This site on a DUF2867 domain-containing protein from Pseudomonadota poses a mixed chemical problem: an open strand edge offers backbone hydrogen bonds, while nearby aromatic patches lie among arginines and aspartates that are costly to strip of water. All structures and binding effects here are computer predictions, not measurements.

Target: MLQRYRDMQGAYADCFAAWVERPVSAAEFIEAFYTTGLFKCERFVLFLIGRGCTDEDARALALGKAEAFAAWTVETRAEDQLLVCDFAKLTRSWLMAVPADGAGTRLYFGSAVVPRAKDRDGNPQPSASFRYLQPVHAFYARALLRAAARKLSRRDPAGG

Starting 64-residue minibinder: NPIKVYPVFSGYATPESVKKSKKAKKKGLSNFDAYLFDEDGNEVPYSEEERKEFERGFNYDPNQ

Predicted starting complex, target first:
Amino acid sequence: MLQRYRDMQGAYADCFAAWVERPVSAAEFIEAFYTTGLFKCERFVLFLIGRGCTDEDARALALGKAEAFAAWTVETRAEDQLLVCDFAKLTRSWLMAVPADGAGTRLYFGSAVVPRAKDRDGNPQPSASFRYLQPVHAFYARALLRAAARKLSRRDPAGG
Amino acid sequence: NPIKVYPVFSGYATPESVKKSKKAKKKGLSNFDAYLFDEDGNEVPYSEEERKEFERGFNYDPNQ
């Protein structure tokens, strides 16, 4: 799903991985990712700009019952992965959960930023504001994935 | 134990990286370099099967 943004000249892309010592579906991962305490801080900011959402909205997104969530729309969905796009079509978020060794699950969180500017040679590149803040994005992206993986590592006897 | 987060890749697509990716695809080779080490320098325990599953998902295109 994210490959075309790695093949789009001037686009930024990254991906981070975590591991959880139990089976985790893509739906569980997606719901957990958008319902962590850390992501709820972002949801509060989104609420202030009229893009508020609830845990029920995150569950609907995860279960394939919604094609929009807060400031994002679904670009592509498959059994094991989700690609969402912001309303400005500037950024993408990629979530994938696949089986791993030891009856565990590998969780992937990737991001892409399409070019909106050009360098001195006329080659496409992301805006200066993104290029300046890219290390902050990378830190935040790792923190978001870590929070989701921690949430999923807590066994729920009832929910399995 | 704290949850470890591993970088898989990060960067900008350059004309050279796009050309290299297309050339590798034409030869049936992996067009992708995944990180094998975490940010502390420890080897990430990726099996060949797990790496293939990543590449399948990453390269998935519903329009092909």
């Amino acid at each position: 799903m994210l490959q075309r943004y790695r093949d789009m000249q001037g686009a930024y892309a990254d991906c981070f991985a975590a591991w959880v010592e139990r089976p985790v579906s893509a739906a569980e991962f997606i719901e957990a990712f958008y319902t962590t305490g850390l992501f709820k801080c972002e949801r509060f900011v989104l609420f202030l700009i009229g893009r508020g959402c609830t845990d029920e909205d995150a569950r609907a997104l995860a279960l394939g019952k919604a094609e929009a969530f807060a400031a994002w729309t679904v670009e592509t969905r498959a059994e094991d992965q989700l690609l969402v796009c912001d309303f400005a079509k500037l950024t993408r978020s990629w979530l994938m959960a696949v089986p791993a060794d030891g009856a565990g699950t590998r969780l992937y969180f990737g991001s892409a930023v399409v070019p909106r500017a050009k360098d001195r040679d006329g080659n496409p590149q992301p805006s200066a504001s993104f290029r300046y803040l890219q290390p902050v994005h990378a830190f935040y992206a790792r923190a978001l994935l870590r929070a989701a993986a921690r949430k999923l590592s807590r066994r729920d006897p009832a929910g399995g | 134990n704290p949850i470890k987060v591993y970088p898989v890749f990060s960067g900008y697509a350059t004309p050279e990286s796009v050309k290299k990716s297309k050339k590798a695809k034409k030869k049936g080779l992996s067009n992708f370099d995944a990180y094998l080490f975490d940010e502390d320098g420890n080897e990430v325990p990726y099996s060949e099967e797990e790496r293939k599953e990543f590449e399948r998902g990453f390269n998935y295109d519903p329009n092909q």

Each round changes the best binder so far, called the template.

## Round 1: S21N

Binder S21, in the first helix, hydrogen-bonds to target D7. The S21N variant is predicted to perform on par with the template, which stays. Asparagine bonds to the target's R6 backbone instead, apparently an even trade.

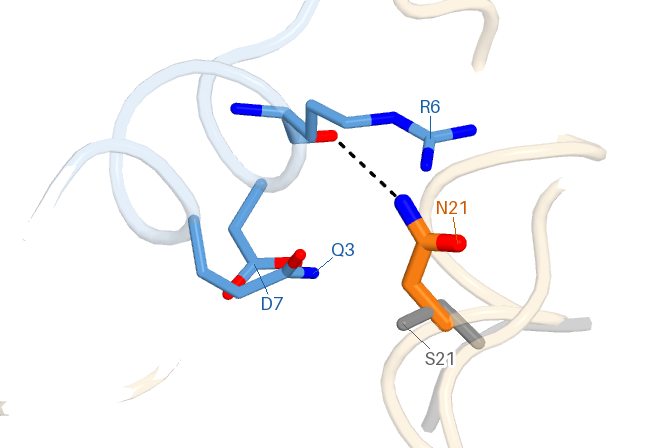
S21N near target Q3, R6 and D7, with the old side chain gray, the new one orange and target residues blue. Each close-up shows one of several predicted models, with close polar atoms joined by dashes; the text follows the consensus of the predictions, so the two can differ.

## Round 2: F9Y

F9, on the binder's strand, pairs with the backbone of target C15 and lies against R6, A13, D14 and C15. Taken on its own, F9Y appears binding-neutral in the model and is not kept. Tyrosine hydrogen-bonds to R6, perhaps offsetting lost packing against D14 and C15.

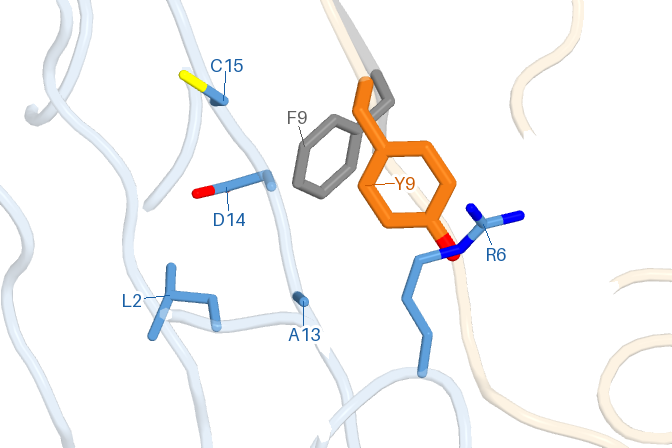
F9Y beside target R6, A13, D14 and C15.

## Round 3: G57W

Binder G57, in the second helix, hydrogen-bonds through its backbone to target M1 and Q81. For G57W, the prediction is greatly weakened binding. No reliable bound arrangement emerges; the likely cause is a lack of room for the indole.

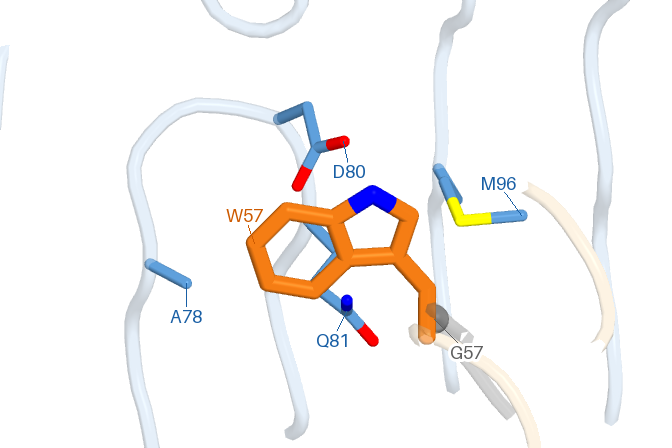
G57W near target A78, D80, Q81 and M96.

## Round 4: F9Q

This change removes the binder ring covering target R6 and A13 through C15. Once F9Q is made, the modelled interaction is undermined. Backbone pairing survives, but packing against A13 and C15 goes, suggesting that a flexible amide covers this patch less well than a ring.

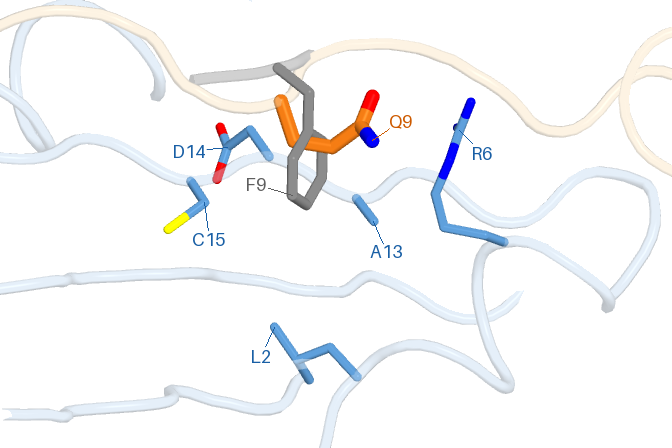
F9Q beside target R6, A13, D14 and C15.

## Round 5: G57A

G57A adds a methyl where the binder's backbone meets target M1 and Q81. Due to this change, the predicted interaction suffers. Alanine keeps those bonds and touches target M96, so the contacts show no obvious defect. Together with G57W, this suggests a fit best suited to glycine.

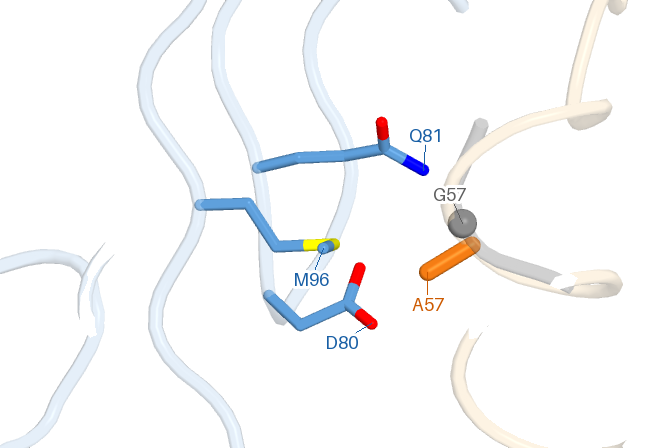
G57A near target D80, Q81 and M96.

## Round 6: P15K

P15, in the binder's first helix, rests against target Q9. As a result of P15K, predicted affinity rises, and the variant becomes the template. Lysine only grazes Q9, while binder F32 gains contact with target R6. That contact also appeared with the neutral F9Y, so the cause is unclear; removing proline may help the helix.

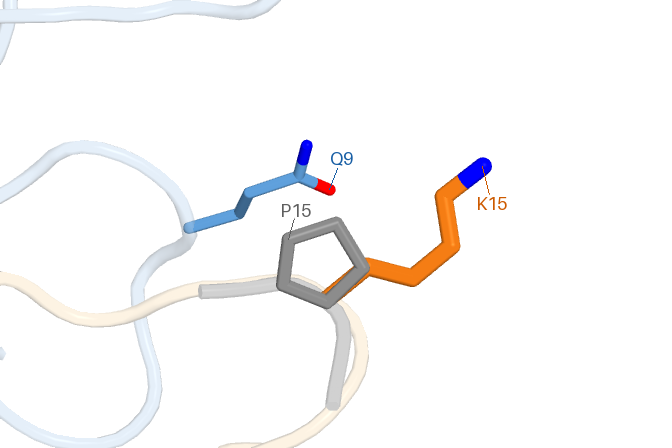
P15K beside target Q9.

## Round 7: R56Y

Binder R56, in the second helix, forms a salt bridge with target D80. The R56Y variant is predicted to perform worse than the template. Tyrosine hydrogen-bonds to D80 and touches target M96, while binder P45 and Y46 lose hydrogen bonds to the target. Accommodating the ring may shift the wider interface.

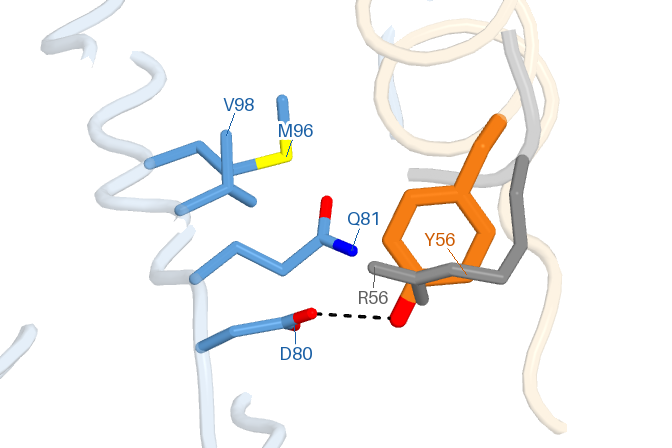
R56Y near target D80, Q81, M96 and V98.

## Round 8: S10K

In this template, binder strand residue S10 only brushes target Y12, A13, D14 and Q134. By itself, S10K appears to disfavor computed binding. Lysine lies against D14 without forming a salt bridge, and binder F32 and F54 lose contact with target R6 and C15, respectively. Its bulk may disturb the fit.

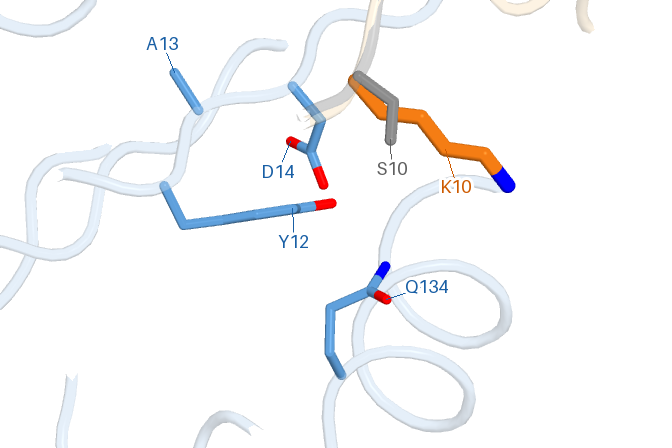
S10K among target Y12, A13, D14 and Q134.

## Round 9: P7K

P7, on the binder's strand, leans on target F16. The prediction for P7K is improved binding, and the change is carried forward. Lysine retains the F16 contact, while others are gained and lost elsewhere. Proline suits strands poorly, so its removal may matter more than the added charge.

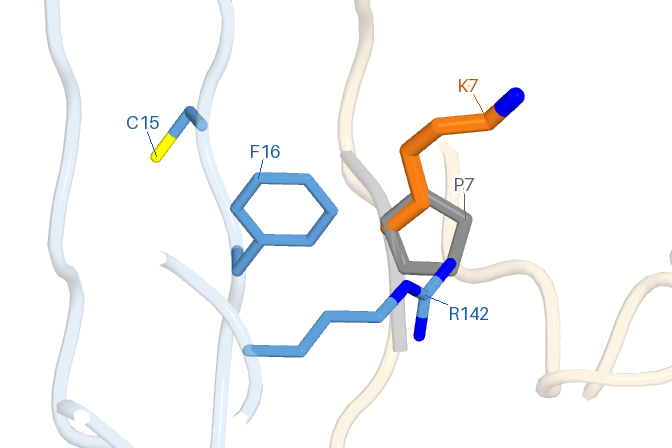
P7K near target C15, F16 and R142.

## Round 10: K25S

Binder K25, in the first helix, forms a salt bridge with target D7 and hydrogen-bonds to Q3. Once K25S is made, predicted binding is about preserved, and the template stays. Serine makes no lasting target contact, suggesting that the lysine's bonds do little more than repay their desolvation.

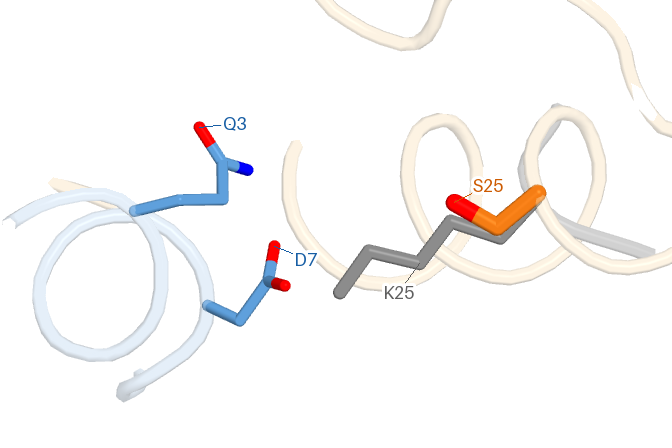
K25S near target Q3 and D7.

## Round 11: G11Q

Binder strand residue G11 pairs with the backbone of target A13. G11Q leaves the modelled interaction about as strong and is not adopted here. Glutamine keeps the pairing and hydrogen-bonds to target R6, but binder A13 loses its R6 contact, possibly cancelling the benefit.

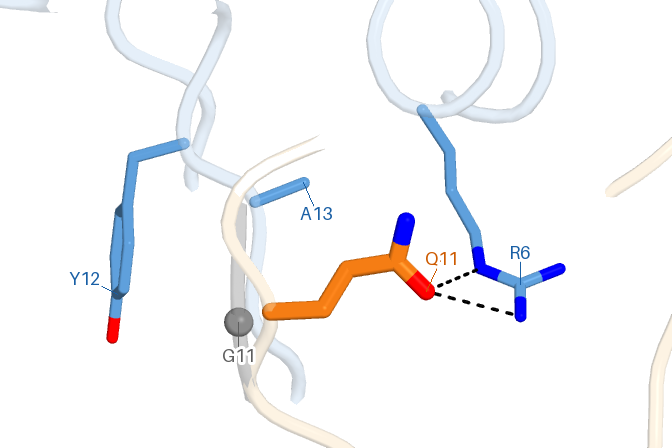
G11Q beside target R6, Y12 and A13.

## Round 12: V8I/G11Q/Y46W

On the binder's strand, V8 contacts target C15 and Y108, and G11 pairs with target A13; binder loop residue Y46 hydrogen-bonds to Y108. With these changes, predicted affinity is gained, giving a new template.

I8 additionally reaches target A17, Q11 lies against target R6, and W46 has no persistent target partner. Better hydrophobic filling by isoleucine is plausible, but only G11Q was tried alone, so no single change earns the credit.

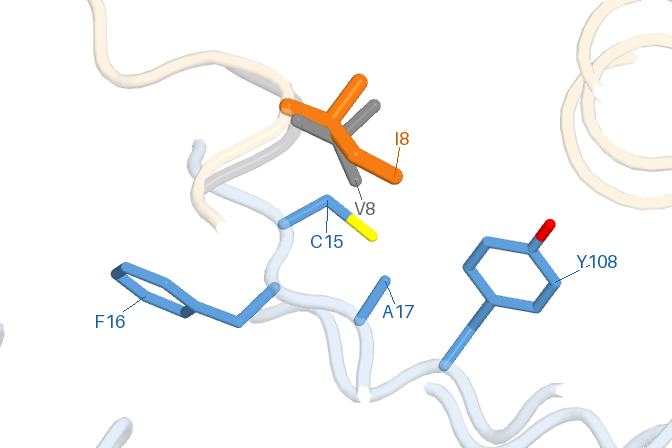
V8I among target C15, F16, A17 and Y108.

## Round 13: I3V/F32L/E39D

In the binder's loops, I3 touches target R146, A149 and R150, F32 touches target R6, and E39 pairs with the charge of R146. The variant is predicted to perform worse than the template. V3 loses R146, L32 retains R6, and D39 switches to target R142. Leaving R146 may be costly, though the changes cannot be separated.

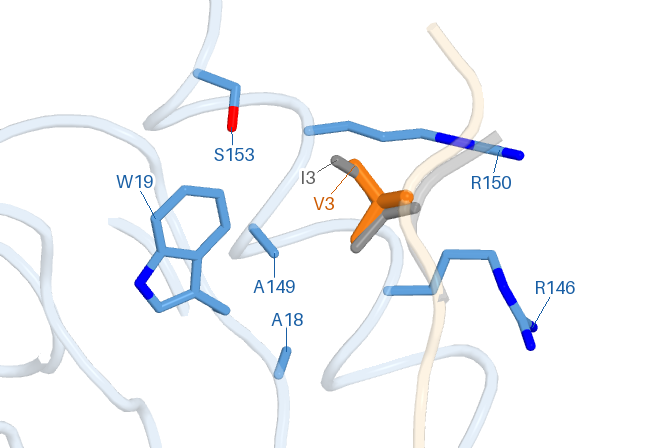
I3V near target R146, A149 and R150.

## Round 14: E50D/E53I/R56I

In the binder's second helix, E50 and R56 form salt bridges with target R106 and D80, respectively, while E53 touches target V98 near the like-charged D80. Together, the changes appear neutral for predicted binding and are not kept. D50 holds R106, I53 holds V98, and I56 disengages. Relieved repulsion may balance the lost bridge.

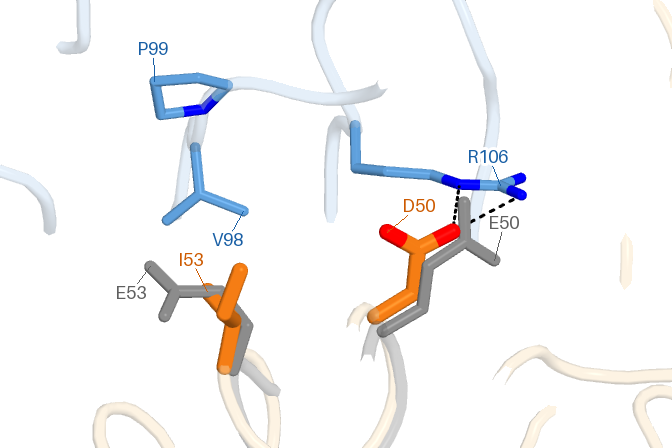
E50D/E53I near target V98, P99 and R106.

## Round 15: K7V/F9W/F54L

Binder strand residues K7 and F9 cover target F16 and the patch around C15, respectively; F54, in the second helix, meets target C15, W94 and Y108. The computed verdict is greatly weakened binding. V7 keeps F16, but W9 and L54 both lose packing against C15, and binder G57 loses its bond to target Q81. Poorer fit around C15 is plausible, with no single culprit established.

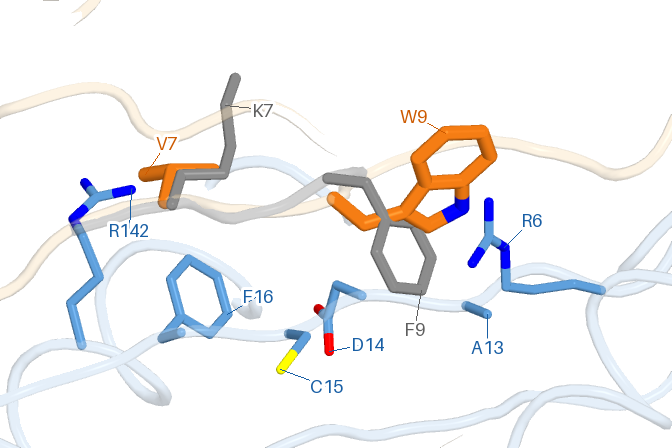
K7V/F9W near target R6, A13, C15 and F16.

## Round 16: Y60S

Binder loop residue Y60 bonds to the backbone of target M1 and rests against M1 and A78. Once Y60S is made, the predicted interaction is severely undermined. The model finds no dependable docking, probably because serine cannot replace the ring's broad surface.

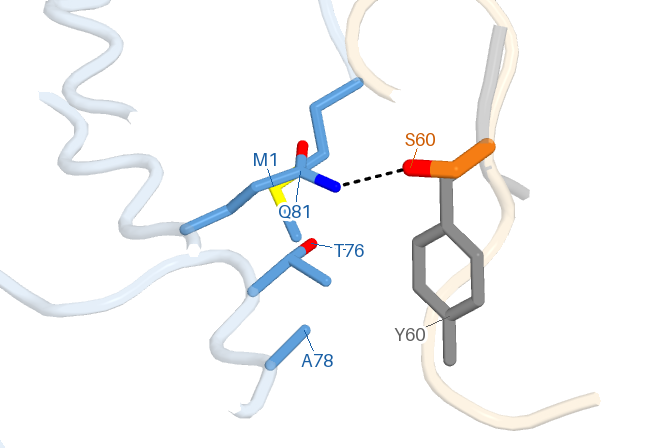
Y60S near target M1, T76, A78 and Q81.

## Round 17: Y12L

Y12, on the binder's strand, nestles among the target's Y12, P126, F130 and R131. Due to Y12L, the computed interaction weakens sharply. The variant cannot be placed with confidence, suggesting that this aromatic pocket needs more than hydrophobicity.

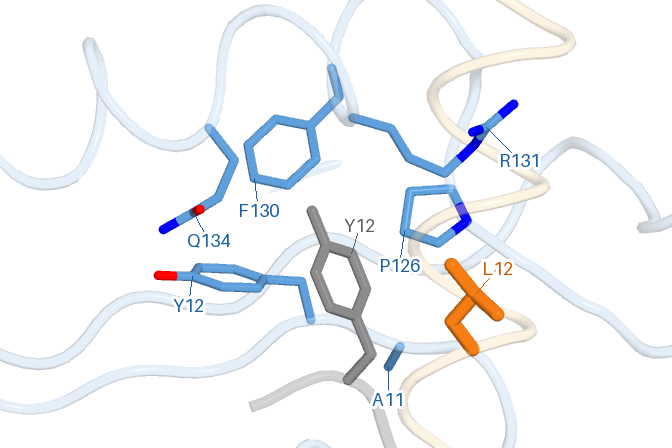
Y12L laid onto the earlier design's pose, among target Y12, P126, F130 and R131.

## The resulting design

The best design comes from round 12 and carries P7K/V8I/G11Q/P15K/Y46W. It is predicted to bind far better than the start, with a confidently modelled interface.

Final sequence: NPIKVYKIFSQYATKESVKKSKKAKKKGLSNFDAYLFDEDGNEVPWSEEERKEFERGFNYDPNQ

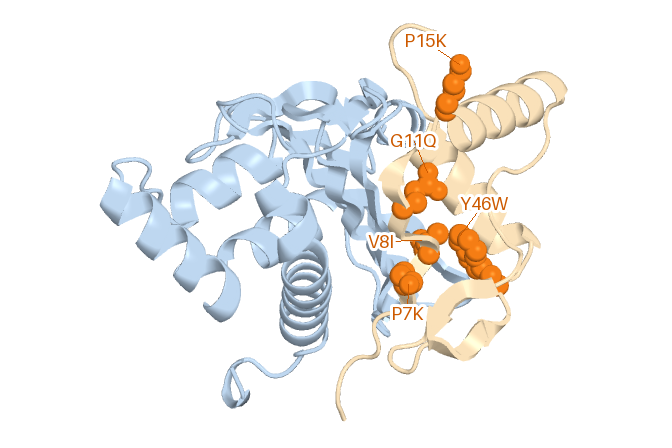
The final complex, with the target pale blue, the binder pale orange and changed side chains as orange spheres.

The predictions favor a binder strand, residues 6 to 13, paired with the target's backbone and supported by aromatics: tyrosine at binder position 12 beside target F130, phenylalanine or tyrosine at 9, and, away from the strand, tyrosine at 60 against target M1. Binder F54 and F58 cover target W94, although neither was tested alone. Isoleucine at binder positions 3 and 8 is supported only by combined changes.

Elsewhere on the binder, they favor lysine over proline at 7 and 15, and glycine at 57, while tolerating the polar swaps tried at 11, 21 and 25. They argue against lysine at 10, tyrosine at 56, added bulk at 57, and removing the rings at 9, 12 or 60.